Binder design against FliL from Burkholderiales

A phenylalanine on a beta strand marks the site on the flagellar protein FliL, and the starting design, a helical minibinder of 63 residues, was modeled lying across it. All structures and outcomes described here were computed, and remain plausible but unverified predictions.

Target: MATSKEETAPPVKSKRKILIIGSLALALAGVGGGGYFFMKGKSAPAHEEVNAEAPIFFPLEPFTVNLQPGGRNRFLHVAVTLKMADAASQAQMTQYLPEVRSRVLSTLSNREAESLATPEDKTRLSGEIMQSLGQPFGPNTPQQKIASVMFTTFMLQ

Starting binder: SEEEKKAFQREFYAKFFEYAENAEQGKPVKKQAKALLKALKKFPEYMGPNYKNFKSNFEEALQ

Structure prediction before any mutation:
């Protein structure tokens, strides 16, 4: 009978953390019992419709900025990536890259470390970056449109 | 060709999105960064002026 297999098959030296993580990943990937395997088709991921504008990502070179004195941390080191809404907005970011960096730097600088501690704080910061970069770069330039801001590195040092 | 450039960009951006989501969540990304950096260097002209920005992002993740 296969009952002895269940009692003895897994050695106890394995980490239970791996099994818990694996179960969570299967639950997230297996919506409706379908496997991640079926969703990896080249034609269309199940969560995503590709009939909209294709995503365009615009990473910025990393920033290191001073924080306000008096906190536990002295510096913020961050890598910001912009998700562009369209190719015209990407072209604007490319053409005005020095202004883009200046606006982001100003937004990131001189903050309290405590104001950057939570995911909600990072979401607020990303919104402020989007607002600053959403303003036209000049009087006769089109308004650029940013779909989102992502932090691919975010370290208080 | 232009068609090859566009096909490369679509795949590169899709994989970059997966990488960026993982990086933002604090998940390990070094293997993804290495793969993207290798692809970027193989066709450096396909990302145009953004080549340096992408390269810097992946190098940051590999430190």
């Amino acid at each position: 009978m296969a009952t002895s297999k269940e009692e003895t098959a897994p050695p106890v030296k394995s980490k239970r953390k791996i099994l818990i993580i694996g179960s969570l990943a299967l639950a997230l990937a297996g919506v409706g019992g379908g496997g991640y395997f079926f969703m990896k088709g080249k034609s269309a991921p199940a969560h995503e419709e590709v009939n909209a504008e294709a995503p365009i990502f615009f990473p910025l070179e990393p920033f290191t900025v001073n924080l306000q004195p008096g906190g536990r941390n002295r510096f913020l080191h961050v890598a910001v990536t912009l998700k562009m809404a369209d190719a015209a907005s990407q072209a604007q970011m490319t053409q005005y890259l020095p202004e883009v960096r200046s606006r982001v730097l100003s937004t990131l600088s001189n903050r309290e470390a405590e104001s950057l501690a939570t995911p909600e704080d990072k979401t607020r910061l990303s919104g402020e970056i989007m607002q600053s970069l959403g303003q036209p770069f000049g009087p006769n330039t089109p308004q650029q449109k940013i779909a989102s801001v992502m932090f691919t590195t975010f370290m208080l040092q | 060709s232009e068609e090859e450039k566009k096909a490369f960009q679509r795949e590169f951006y899709a994989k970059f999105f997966e990488y960026a989501e993982n990086a933002e969540q604090g998940k390990p990304v070094k293997k993804q960064a290495k793969a993207l950096l290798k692809a970027l260097k193989k066709f450096p002209e396909y990302m145009g002026p953004n080549y340096k920005n992408f390269k810097s992002n992946f190098e940051e993740a590999l430190q």

The binder's first helix covered that residue, target Phe57, along with Met150, while its third helix ran past target Phe58 through Pro62. Each trial changed the best design so far, called the parent.

The first trial was K52V, in the third helix, where the lysine grazed target Glu61. This binder was predicted to fall far short of the parent. It had no reliable placement on the target, and so slight a contact hardly explains the loss.

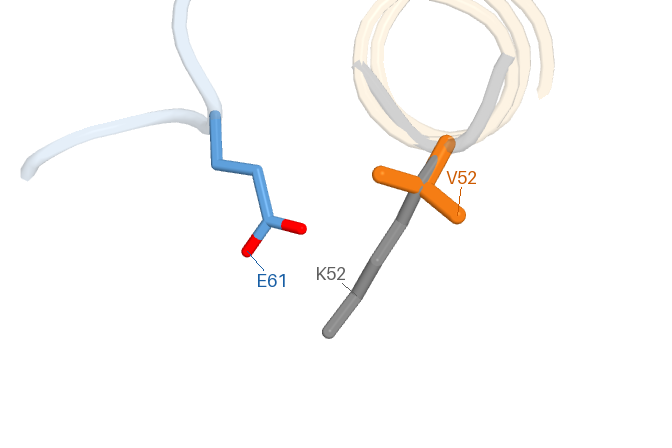
K52V beside target Glu61, with the old side chain gray, the new one orange and target residues blue. Throughout, dashed lines are the polar contacts of just the one model drawn; the text follows the consensus of the predictions, so the two can differ.

Next came Y13I/F16Y in the first helix. Binder Tyr13 lay against target Pro55, Ile56 and Phe57 and hydrogen bonded to Gln90, while binder Phe16 touched target Phe57 and Thr81. When the pair was modeled, the complex was destabilized. The binder shifted, and its Tyr16 gained a hydrogen bond to target Thr81, but Ile13 reached neither Ile56 nor Gln90. Losing the tyrosine's reach and hydroxyl may have been the cost, though neither change was tried alone.

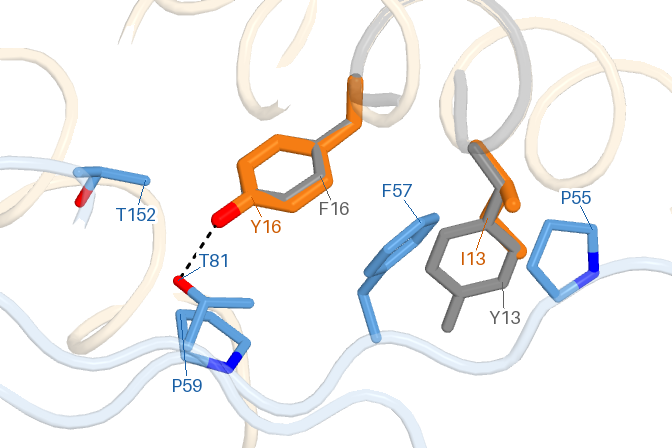
Y13I/F16Y with target Pro55, Phe57 and Thr81.

E24D shortened a first-helix glutamate that rested on target Met150 and hydrogen bonded to the backbone of Phe151. Predicted binding weakened. The aspartate kept that bond and added backbone-mediated ones to target Phe151 and Lys122, but left Met150. Elsewhere, binder Tyr13 lost its bond to target Gln90. The longer side chain probably lets polar bonding and nonpolar contact coexist.

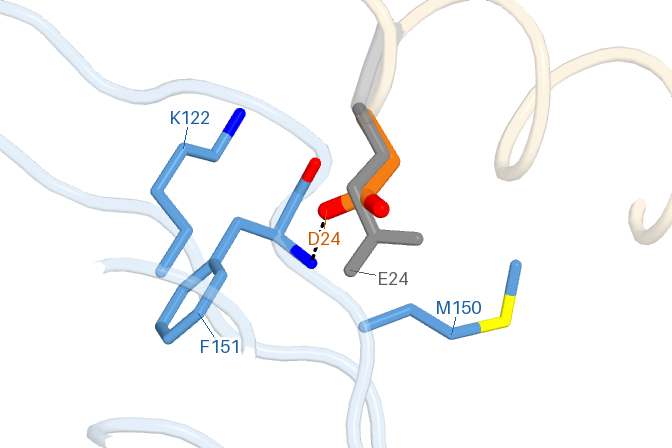
E24D with target Lys122, Met150 and Phe151.

P49K/N50L changed a loop proline touching target Thr94 and the adjacent third-helix asparagine touching target Phe58. The variant's predicted binding surpassed the parent's, and it became the new parent. The binder shifted, with both positions keeping their partners. Leucine plausibly suits an aromatic neighbor better than a polar amide does, but the credit belongs to the pair.

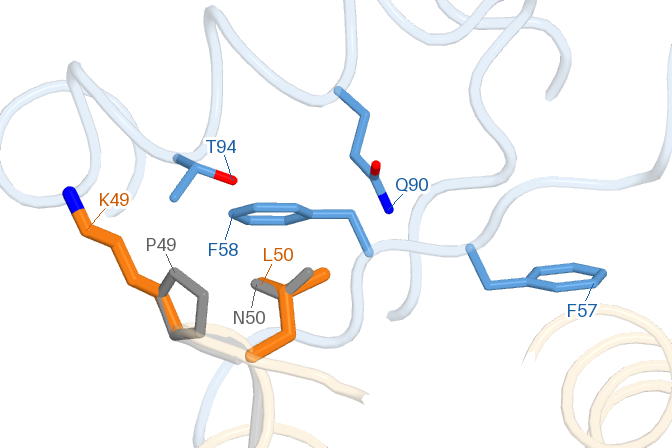
P49K/N50L with target Phe58, Gln90 and Thr94.

K6H/R10K altered first-helix residues that had no consistent contact with the target. The pair seemed to hurt predicted binding badly. No dependable complex emerged, for reasons the contacts do not reveal.

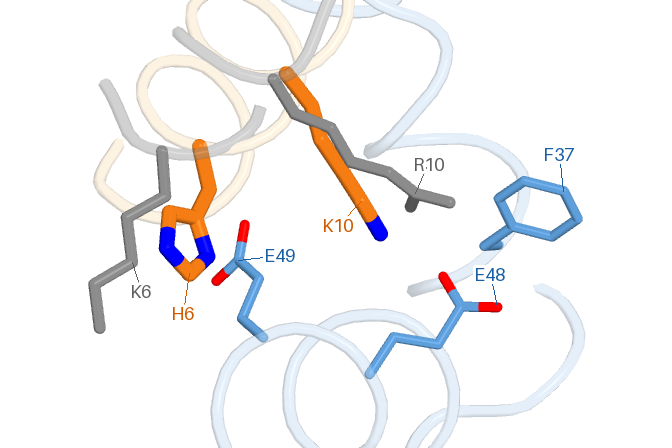
K6H/R10K with target Phe37, Glu48 and Glu49.

E60R reversed the charge of a third-helix glutamate that lay against target Pro62, His77 and Thr153 and hydrogen bonded to the histidine. This binder was predicted to perform far below the parent. Arginine retained only Pro62, and binder Tyr13 slipped off target Ile56. A carboxylate can accept a hydrogen bond from histidine, which arginine's side chain is poorly equipped to do.

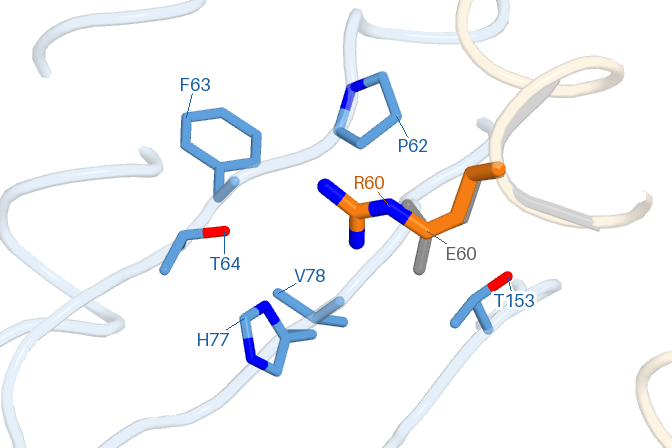
E60R with target Pro62, His77 and Thr153.

Y19F removed the hydroxyl from a first-helix tyrosine that only brushed target Thr152. In the model, the complex was greatly destabilized. The binder found no settled position, and that marginal contact does not account for it.

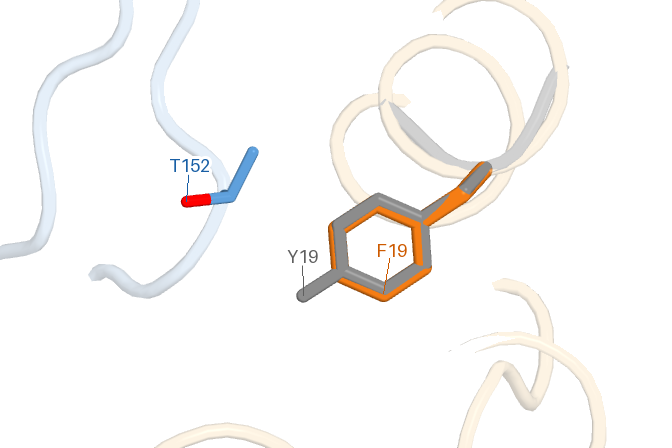
Y19F beside target Thr152.

E3D/A20I paired changes in the first helix, where Glu3 had no lasting target contact and Ala20 sat against target Met150. The binding prediction was much weaker than the parent's. No trustworthy placement was found. A branched isoleucine may not fit where a methyl group did, although E3D could have contributed.

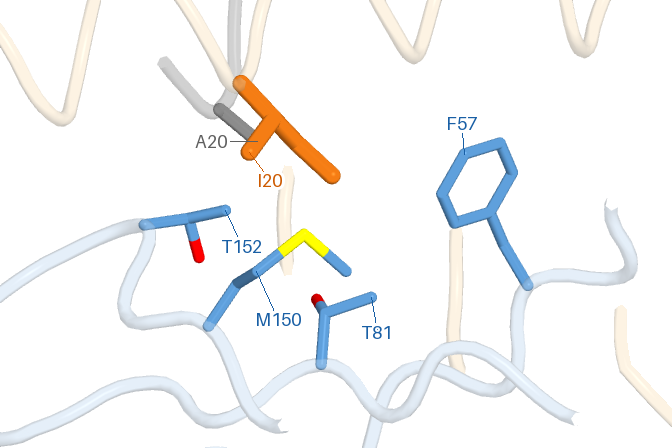
A20I with target Phe57, Thr81, Met150 and Thr152.

K52T returned to binder Lys52, which in this parent formed a salt bridge with target Glu61. The variant's predicted binding roughly paralleled the parent's, and the lysine stayed. Threonine only skimmed Glu61, so the salt bridge appeared dispensable. Why similarly shaped valine had fared so differently is unclear; threonine is more polar, but the parents also differed.

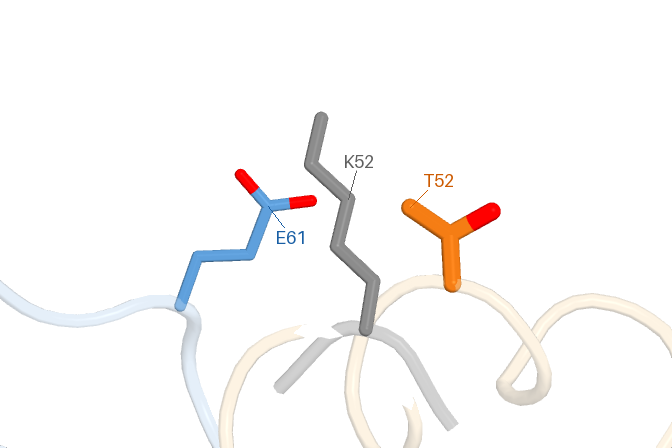
K52T beside target Glu61.

R10S/A23L changed first-helix Arg10, which had no regular target partner, and Ala23, which touched target Thr152. The changes appeared very damaging to predicted binding, and left no reliable complex. Leucine may have crowded the threonine. However, both pairs that altered binder Arg10 fared badly, so the alanine's role was not isolated.

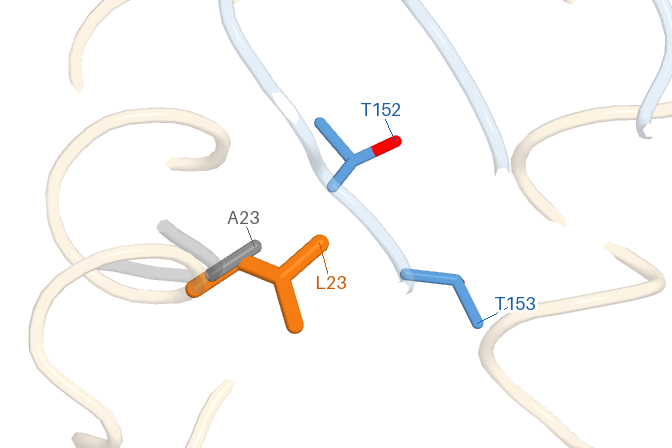
A23L with target Thr152 and Thr153.

E24R replaced the binder glutamate that met target Met150 and the Phe151 backbone. This binder was predicted to trail the parent by a wide margin, with no well-defined placement. Taken with E24D, the result suggests that the position needs both glutamate's length and its ability to accept a hydrogen bond.

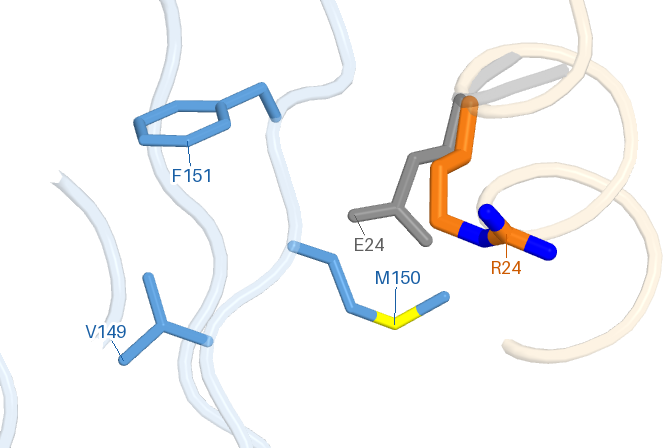
E24R with target Val149, Met150 and Phe151.

A61V enlarged an alanine near the end of the third helix that had no steady partner on the target. When it was modeled, the complex was stabilized, and the change was carried forward. The binder shifted and valine lightly touched target Thr153. That contact is thin support for the gain, which may owe more to the repositioning.

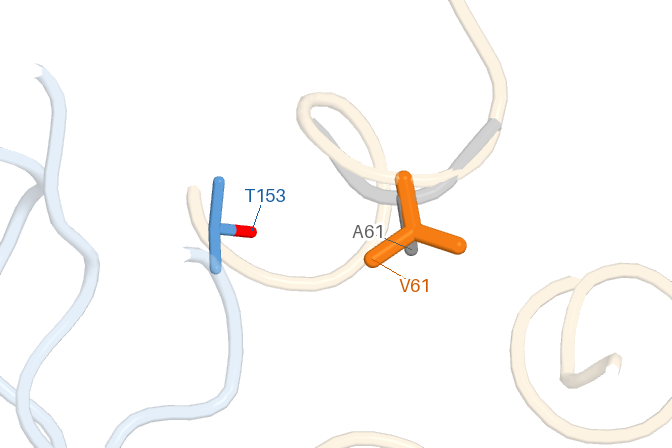
A61V beside target Thr153.

E60R was then tried on this new parent, whose glutamate still touched target Pro62, His77 and Thr153 and bonded to the histidine. Predicted binding again weakened sharply. This time no credible placement remained, reinforcing the inference that target His77 favors an acidic partner.

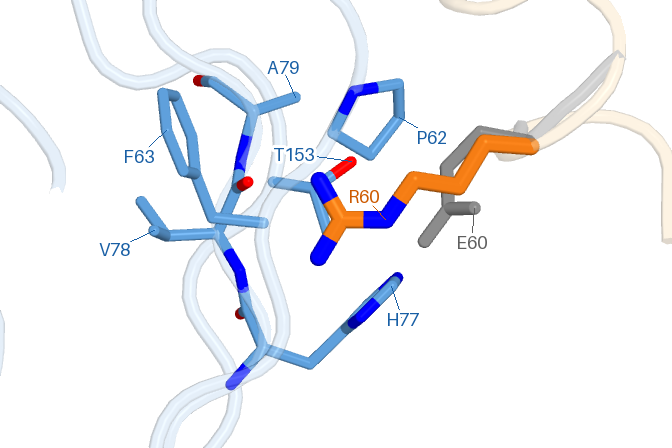
E60R with target Pro62, His77, Ala79 and Thr153.

F17A removed a first-helix aromatic ring that by then lay on target Pro55 and Phe57. The variant was predicted to outperform the parent and replaced it. Alanine still touched Phe57, the binder shifted, and its Asn57 gave up a hydrogen bond to target Thr152. The ring may have kept the helix from seating well, so that less bulk gave a better fit.

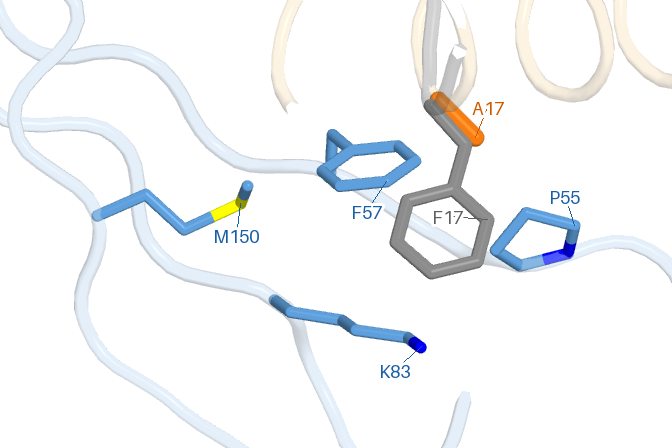
F17A with target Pro55, Phe57 and Met150.

N57D put a charge on the third-helix asparagine, which now hydrogen bonded to the backbone of target Leu60. The change seemed to hurt predicted binding. Aspartate instead touched target Pro59 and Thr152, bonding to the latter. As the binder moved, its Tyr13 lost a bond to the backbone of target Phe57 and its Lys52 left target Glu61. Unlike asparagine, aspartate cannot donate a side-chain hydrogen bond, which may have prompted the rearrangement.

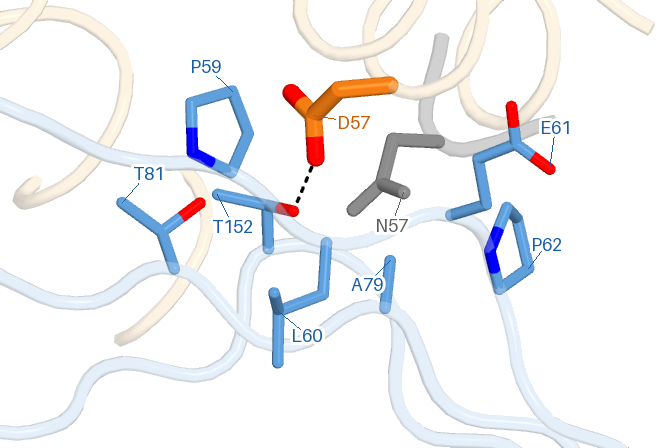
N57D with target Pro59, Leu60 and Thr152.

K15R swapped basic residues in the first helix, where the lysine made glancing contact with target Leu28. This binder was predicted to perform about as well as the parent, and the change was not kept. The binder shifted and arginine found no consistent partner, suggesting that the original contact mattered little.

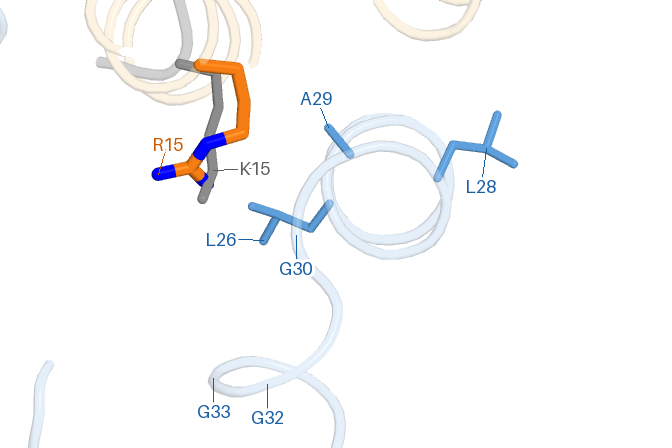
K15R with target Leu26, Leu28 and Ala29.

The best design overall carried F17A/P49K/N50L/A61V. It was predicted to bind far better than the starting design, with a confidently modeled interface.

Final binder: SEEEKKAFQREFYAKFAEYAENAEQGKPVKKQAKALLKALKKFPEYMGKLYKNFKSNFEEVLQ

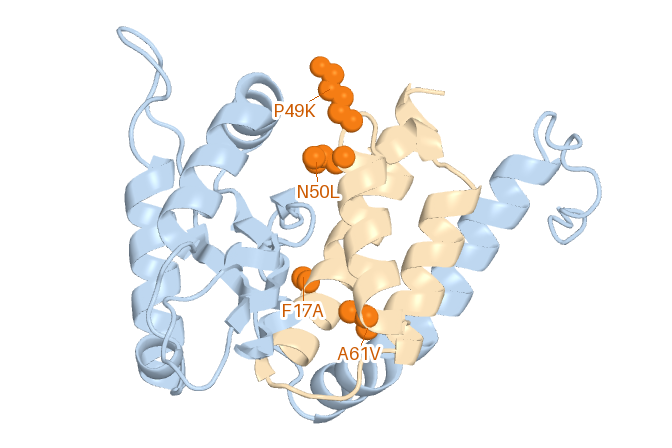
The final complex, with the target pale blue, the binder pale orange and side chains that differ from the start as orange spheres.

The predictions favor a binder that covers target Phe57 with aromatics at positions 13 and 16 and a small residue at 17, with Tyr13 also bonding to target Gln90 and the Phe57 backbone. Alanines at binder positions 20 and 23 fit against target Met150 and Thr152, and enlarging them looks risky, though each was tested only in a pair. Binder position 24 favors glutamate, spanning target Met150 and the Phe151 backbone.

Along the third helix and its preceding loop, the models favor binder Lys49 and Leu50 together against target Thr94 and Phe58, a neutral Asn57 at the target's Leu60 backbone, Glu60 facing target His77, and valine at 61. Binder Asn53 and Phe54 met target Pro59 but were never varied. The changes to avoid are arginine at 24 or 60, aspartate at 24 or 57, and, for reasons the contacts leave open, phenylalanine at 19, valine at 52 and the K6H/R10K pair.